# Side-chain changes in a minibinder for ribose-phosphate pyrophosphokinase 1

The target, from ribose-phosphate pyrophosphokinase 1: MSRAPISAKLVANMLSVSGADHIITMDLHASQIQGFFDIPVDNLYAEPAVLKWIKENIAEWKNCIIVSPDAGGAKRVTSIADRLNVDFALIHKERKKANEVDRMVLVGDVTDRVAILVDDMADTCGTVCHAADKLISAGATKVYAILTHGIFSGPAISRINNACFEAVVVTNTIPQEEKMKHCSKIQVIDISMILAEAIRRTHNGESVSYLFSHVPL

The starting minibinder, 93 residues long: GPRIKRFVVLFELGLSDDEAKEFFRSFVVANAPNIYAISIIDKPDEKIYTVSYIKDGIPTRVVVKRLGNEPDEEGRYNYSVLIILDIADNYFQ

In silico complex, binder last:
């Protein structure tokens, strides 16, 4: 487990102080939070938007493999792979002694497949770009990255431009317009529409259940 | 005045402390017009970054908070992001 799980008690304390009438979570297990509150909680996911993008933008998606750039992302990539009915793979960094470069180990066969790296975020993009090189060297025909949050600071844009990505896909939790002027590989999934529609439906007393597995039209 | 409903949108990020600061700064620059409050708590055992602003007539507050003090092997923590929106009952009418 790469990170400690979210503490439902800490989240509940924050929400109690806020005085919320309705809670919308994104990519969390709402059942843990619902046990602390008498108010409505709806859990939405970025995954439906990611699945839609893959099917619409990667013609050979049935011949793809979903790849985690570290072992901590196994649940995320297996969920997406299951929904697409495709295989998954993992990349693990193997620690080396001081004065040696860390080595990436690929678990899974990417030969002749379109590899789709999936992760929560990237900041300077060293790891994700190194993972793309590893996948091409291992026989992948194309490499995509799909990241929920693109911070893209420091050398990130230069690294992406020089790396072997077909596209680097991000949601717009962080605006990407300025970065896109300097990186044509960046493409955006607009999740603000999912959130806005959920808020509108809830405010008007309408059901949000369609949004659990679909993007709004 | 009109009745207000408070909506909270919550998501989690795996960030180092430096990444969380940059996330907050970038979010504020890109998304927060008409800011009327910013609060920074940046202690070794407590990280909370808050901005309050008004966008499209909706008072909004964003809270970025580190959950716990145990990073992973890459130096990342669980951070929660709360987006609190106060929407008048007649806003969509």
């Amino acid at each position: 487990m790469s990170r400690a799980p979210i503490s439902a008690k800490l989240v509940a304390n924050m929400l109690s102080v806020s005085g919320a009438d309705h809670i919308i979570t994104m990519d969390l297990h709402a059942s843990q939070i619902q046990g602390f509150f008498d108010i409505p909680v709806d859990n939405l996911y970025a995954e439906p938007a990611v699945l839609k993008w893959i099917k619409e933008n990667i013609a050979e998606w049935k011949n793809c493999i979903i790849v985690s750039p570290d072992a901590g992302g196994a649940k995320r990539v297996t969920s997406i792979a299951d929904r697409l009915n495709v295989d998954f793979a993992l990349i693990h960094k193997e620690r080396k002694k001081a004065n040696e470069v860390d080595r990436m180990v690929l678990v899974g066969d990417v030969t002749d497949r379109v590899a789709i790296l999936v992760d929560d975020m990237a900041d300077t993009c060293g790891t994700v770009c190194h993972a793309a090189d590893k996948l091409i060297s291992a026989g992948a025909t194309k490499v995509y990255a799909i990241l929920t949050h693109g911070i893209f600071s420091g050398p990130a844009i230069s690294r992406i431009n020089n790396a072997c990505f077909e596209a680097v896909v991000v949601t717009n939790t962080i605006p990407q317009e300025e970065k896109m002027k300097h990186c044509s590989k960046i493409q955006v999934i607009d999740i603000s529409m999912i959130l806005a529609e959920a808020i509108r439906r809830t405010h008007n007393g309408e059901s949000v259940s369609y949004l659990f597995s679909h993007v709004p039209l | 005045g009109p009745r207000i409903k408070r909506f909270v949108v919550l998501f989690e990020l795996g960030l180092s402390d430096d990444e969380a600061k940059e996330f907050f700064r970038s979010f504020v620059v890109a998304n927060a017009p008409n800011i009327y409050a910013i609060s920074i708590i940046d202690k070794p055992d407590e990280k909370i970054y808050t901005v309050s602003y008004i966008k499209d007539g909706i008072p909004t507050r964003v809270v970025v908070k580190r959950l716990g003090n145990e990073p992973d092997e890459e130096g990342r923590y669980n951070y929660s992001v709360l987006i609190i929106l106060d929407i008048a009952d007649n806003y969509f009418q």

The site centers on a target strand, H22 to M26, which pairs with the binder's first strand through backbone hydrogen bonds. The binder's first helix lies against target loops bearing D123, I174 and P175. Target helices contribute M14 and the stretch from L195 to H203.

Nothing here is measured: both the structures and the effects on binding are computed predictions. Each variant is built on the best design so far, called the reference, and compared with it.

1. N78M changes a residue in the binder's fifth strand that hydrogen bonds to the backbone of target A4. Should the binder carry this change, its affinity is expected to hold steady. Methionine finds no lasting partner, and binder D72 leaves target S2, which suggests that neither lost contact contributes much. The starting design remains the reference.

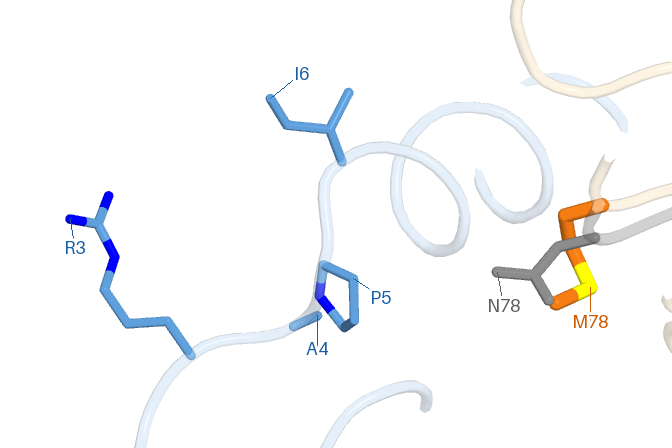
N78M beside target R3, A4, P5 and I6, with the old side chain gray, the new one orange and the target's residues blue. Each close-up shows one of several predicted models, with close polar atoms joined by dashes; the text follows the consensus of the predictions, so the two can differ.

2. V8F, L10I and E12L alter the binder's first strand. V8 pairs with the backbone of target H22 and I24 and touches L15 and A20. Binder L10 pairs with target I24 and M26 and touches T25 and L28, while E12 rests on target I6. Against the reference, these changes are predicted to leave a far poorer binder. No reliable bound arrangement emerges. Added bulk or altered branching may disturb the strand pairing, but no single change can be blamed.

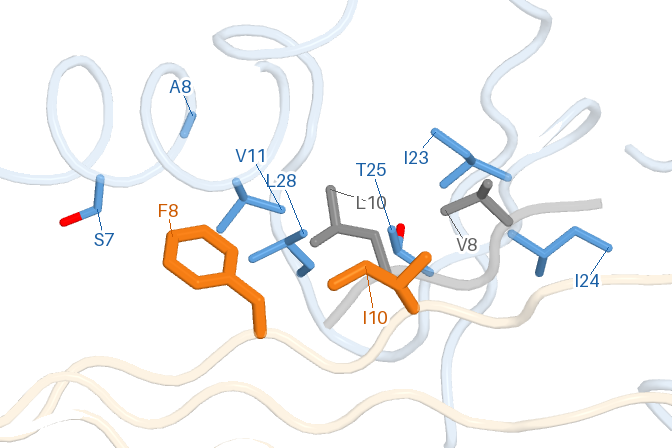
L10I and V8F near target V11, I23, I24, T25 and L28.

3. N78D again replaces the partner of target A4, and A88P changes a fifth-strand residue whose backbone hydrogen bonds to target H203. With both in place, modelled binding holds steady. D78 trades the A4 bond for a salt bridge to target R3, and P88 keeps the backbone bond. Since asparagine, methionine and aspartate fare alike, position 78 appears to matter little. Neither change is kept.

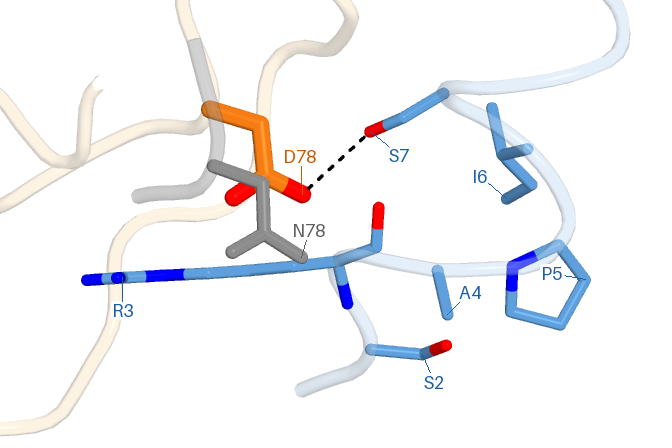
N78D alongside target residues S2 to S7.

4. E12L and L13Q replace first-strand residues that touch target I6 and H149, respectively. F92Y adds a hydroxyl to a loop residue lying against target R200 and H203. Should the binder carry all three, its predicted affinity will fall sharply. The variant cannot be placed with confidence, so contacts offer no explanation. Losing the nonpolar leucine at 13 is one possible cause, although E12L is also shared with variant 2.

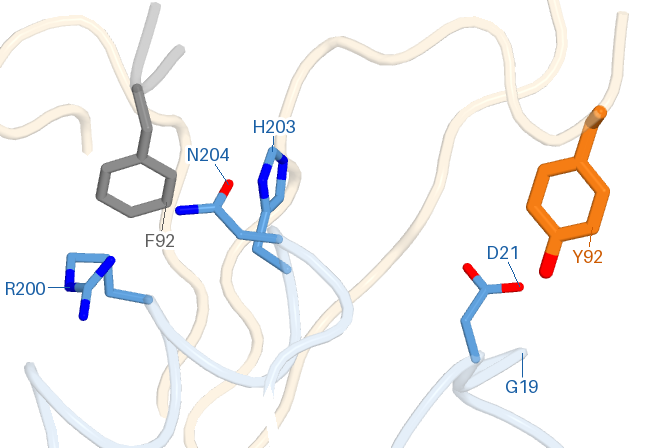
F92Y, laid onto the reference pose, near target R200, H203 and N204.

5. L10R puts a charge on the paired strand, where leucine touches target T25 and L28, and L13F enlarges the residue against target H149. The pair is predicted to make a poorer binder than the reference. Its position on the target is uncertain. Burying arginine in a largely nonpolar space would plausibly be costly, though the phenylalanine may also contribute.

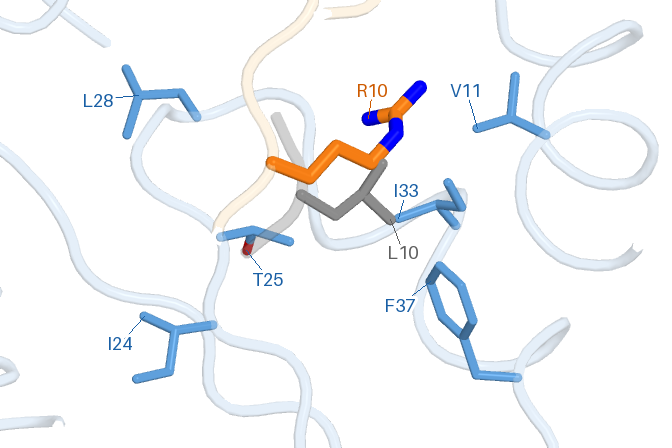
L10R among target V11, I24, T25, L28, I33 and F37.

6. V63M changes a fourth-strand residue that grazes target M14, and R76W removes a positive loop charge near target R3. When both are tried, computed binding stays about level. Neither new side chain settles on the target. Binder F11 gains target T173, while the contacts with target S2 and A4 lapse. Relieving the charge repulsion seems to offer little, and the reference stands.

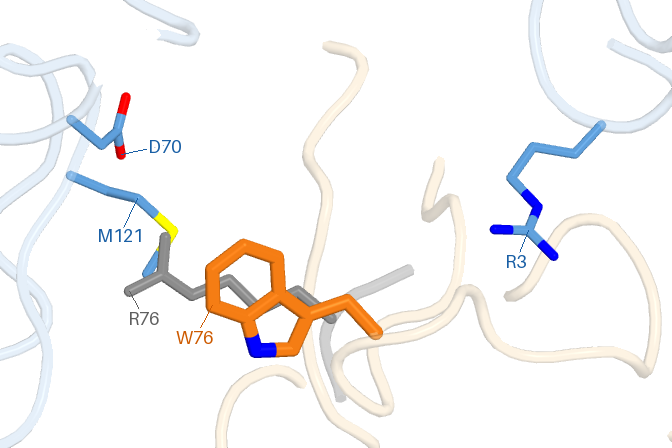
R76W with target R3, D70 and M121.

7. I84H places a polar ring in the fifth strand, where isoleucine only brushes target S18. Should the binder carry it, its affinity is expected to stay much the same. Histidine lightly touches target L15 and S18; elsewhere, binder E19 gains target I151 and binder D72 loses target S2. The position is probably too peripheral to matter much, and isoleucine stays.

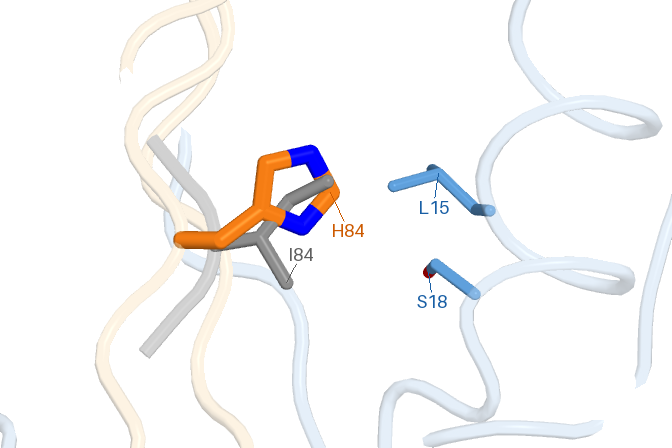
I84H beside target L15 and S18.

8. R6N, F7W and L13E all fall in the first strand. R6 hydrogen bonds to the backbone of target S18, touches A20 and pairs with D21 and H22. F7 sits among target H22, I199, T202 and H203, and L13 meets target H149. Against the reference, the set is predicted to weaken binding. No dependable complex is obtained. A shortened side chain at 6, an oversized ring at 7 or a charge at 13 could each be responsible.

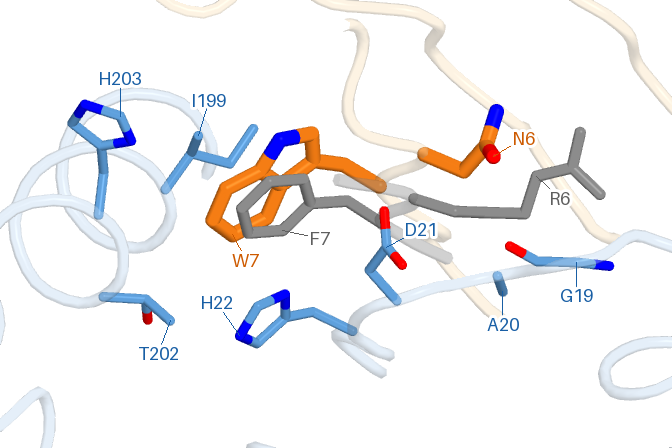
R6N and F7W near target A20, D21, H22, I199, T202 and H203.

9. F7Y adds a hydroxyl to the ring lying among target H22, I199, T202 and H203. With this single change, modelled binding rises greatly. Tyrosine keeps that packing and hydrogen bonds to both the side chain and the backbone of H203. Binder F11, E19 and F27 gain target T173, I151 and P175, respectively, while the S2 and A4 contacts on the target lapse. The likely advantage is a polar anchor added to a ring that already fits. This variant becomes the reference.

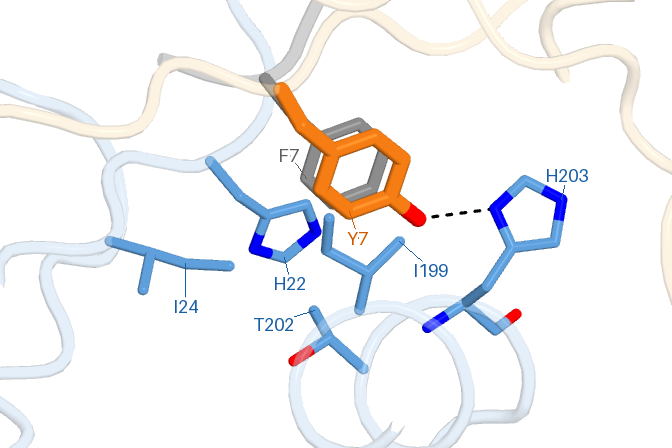
F7Y among target H22, I24, I199, T202 and H203.

10. L15I changes a first-strand residue resting on target M121, and F23M a first-helix residue resting on target I174. Against the reference, the two are predicted to give a better binder. M23 keeps the I174 contact, while I15 only skims target M121 and I151. Binder L13 now reaches M121, and binder E19 leaves I151. Flexible methionine may fit these loops more easily than a rigid ring, but the changes are not separated. Both are carried forward.

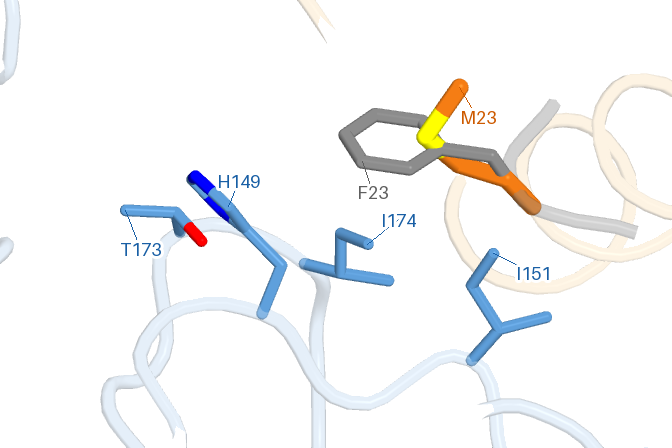
F23M near target H149, I151, T173 and I174.

11. F27Y alters a first-helix ring that lies on target I174 and P175. Should the binder carry it, its predicted affinity will rise. Tyrosine stays on P175 and hydrogen bonds to the backbone of target T173, and binder L67 and D72 pick up contacts near the target's N terminus. Loops often leave backbone groups free for bonding, and the hydroxyl probably helps by satisfying one. Y27 joins the reference.

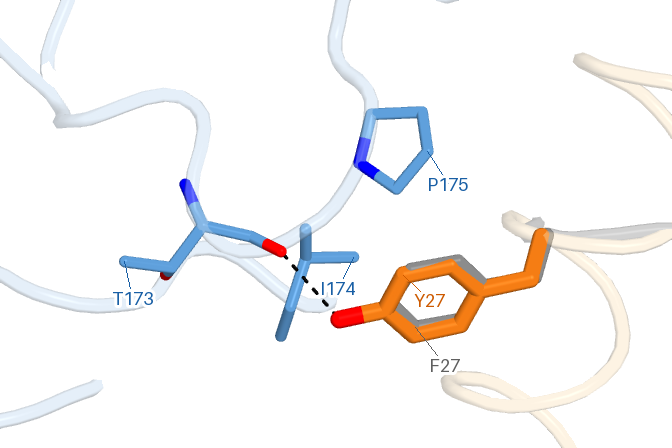
F27Y beside target T173, I174 and P175.

12. E73H changes a binder loop residue in marginal contact with target M1 and S2. On testing it in the model, binding holds steady. Histidine makes no persistent contact, and binder L67 and D72 release target I6, S2 and R3. This again suggests that the target's N terminus contributes little. E73 is retained.

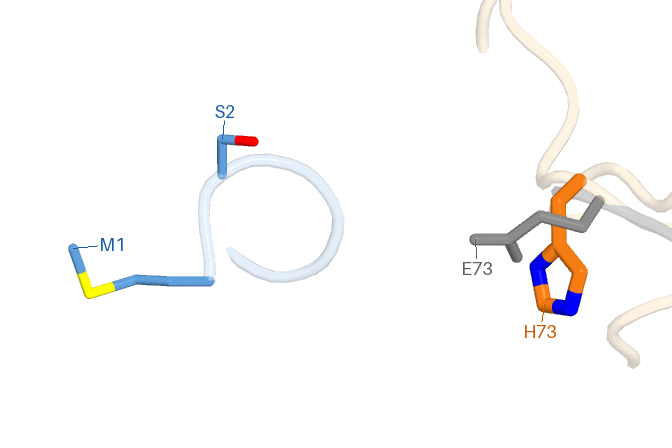
E73H near target M1 and S2.

13. R6M replaces the first-strand arginine that bonds to the backbone of target S18, lies over G19 and A20, and pairs with D21 and H22. Against the reference, it is predicted to leave a far poorer binder. The variant has no trustworthy placement, and R6 stays. Methionine could in principle make the same backbone pairing, so the loss probably reflects arginine's charged, hydrogen-bonding tip. Variant 8, which also lacks that arginine, is consistent with this reading.

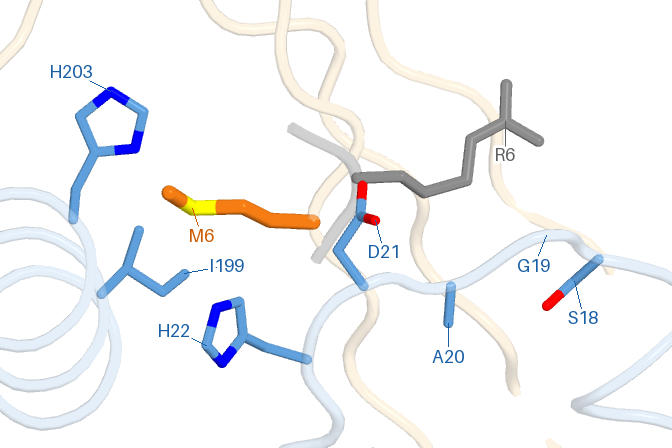
R6M, laid onto the reference pose, near target S18, G19, A20, D21 and H22.

14. E19S removes a first-helix carboxylate that sits against the like charge of target D123. M23V shortens the residue touching target I151 and I174, and E70D trims a loop residue that scarcely reaches target R3. With the three together, computed binding rises. S19 hydrogen bonds to target D123 and S153, V23 keeps its packing, and D70 has no stable partner. Binder E22 meets target I151 and forms a salt bridge with target K179, which loses its hydrogen bond to binder S26. Exchanging repulsion for hydrogen bonds is a plausible cause, though E19S is not tested alone. All three changes are kept.

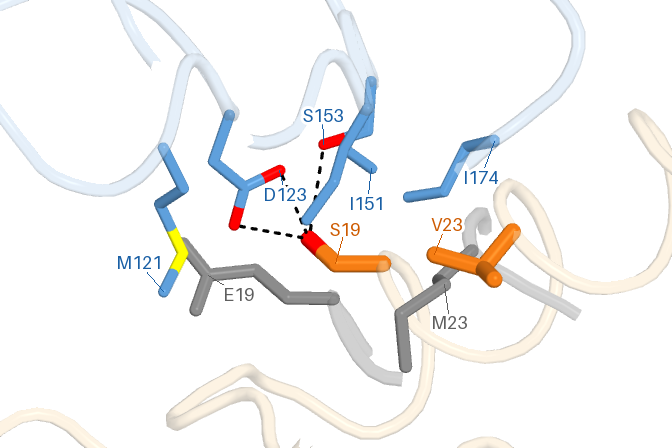
E19S and M23V facing target M121, D123, I151, S153 and I174.

15. S26Y enlarges a first-helix residue in slight contact with target I174, P175 and K179. S80H enlarges a fifth-strand residue hydrogen bonded to target N13. Should the binder carry both, its affinity is expected to fall. Y26 presses more fully on the same neighbors, and H80 keeps the N13 bond while adding packing. However, binder L10 loses its backbone pairing with target M26, binder F11 shifts from target I174 to M26, and binder L13 leaves target M121. The extra bulk may lever the first strand out of place. Neither change is kept.

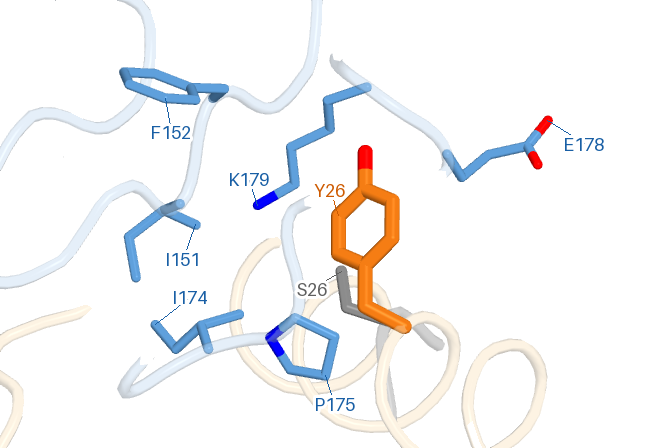
S26Y near target I174, P175, E178 and K179.

The best design is variant 14, which carries F7Y, L15I, E19S, F23V, F27Y and E70D and is predicted to bind far better than the start.

Its sequence: GPRIKRYVVLFELGISDDSAKEVFRSYVVANAPNIYAISIIDKPDEKIYTVSYIKDGIPTRVVVKRLGNDPDEEGRYNYSVLIILDIADNYFQ

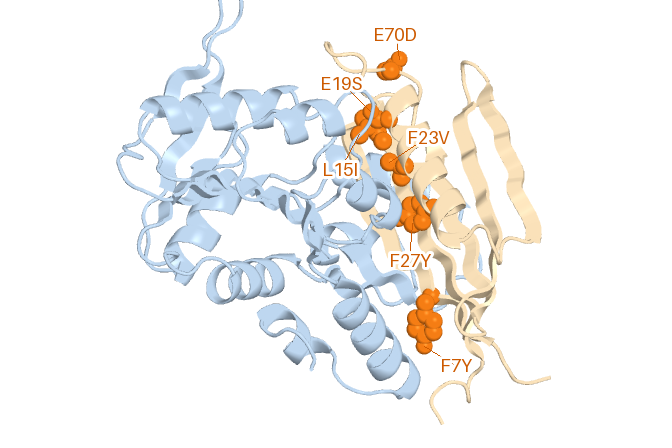
The final complex, with the target pale blue, the binder pale orange and the side chains that differ from the start as orange spheres.

The predictions favor a binder whose first strand stays paired with target D21 to M26, with arginine at position 6 and a tyrosine at 7 that both packs and bonds to target H203. The nonpolar binder residues V8, L10 and L13 seem best left in place, although they are only ever changed in combinations. On the first helix, the predictions favor tyrosine at 27, reaching the backbone of target T173. Grouped changes also support a small hydrogen-bonding residue at 19, beside target D123, and a modest aliphatic one at 23, against target I151 and I174.

They disfavor removing binder R6 and, less certainly, adding bulk or charge to the paired strand or enlarging positions 26 and 80 together. Contacts with the target's N terminus come and go with little predicted effect, and extra side-chain packing appears a poor trade for lost backbone pairing.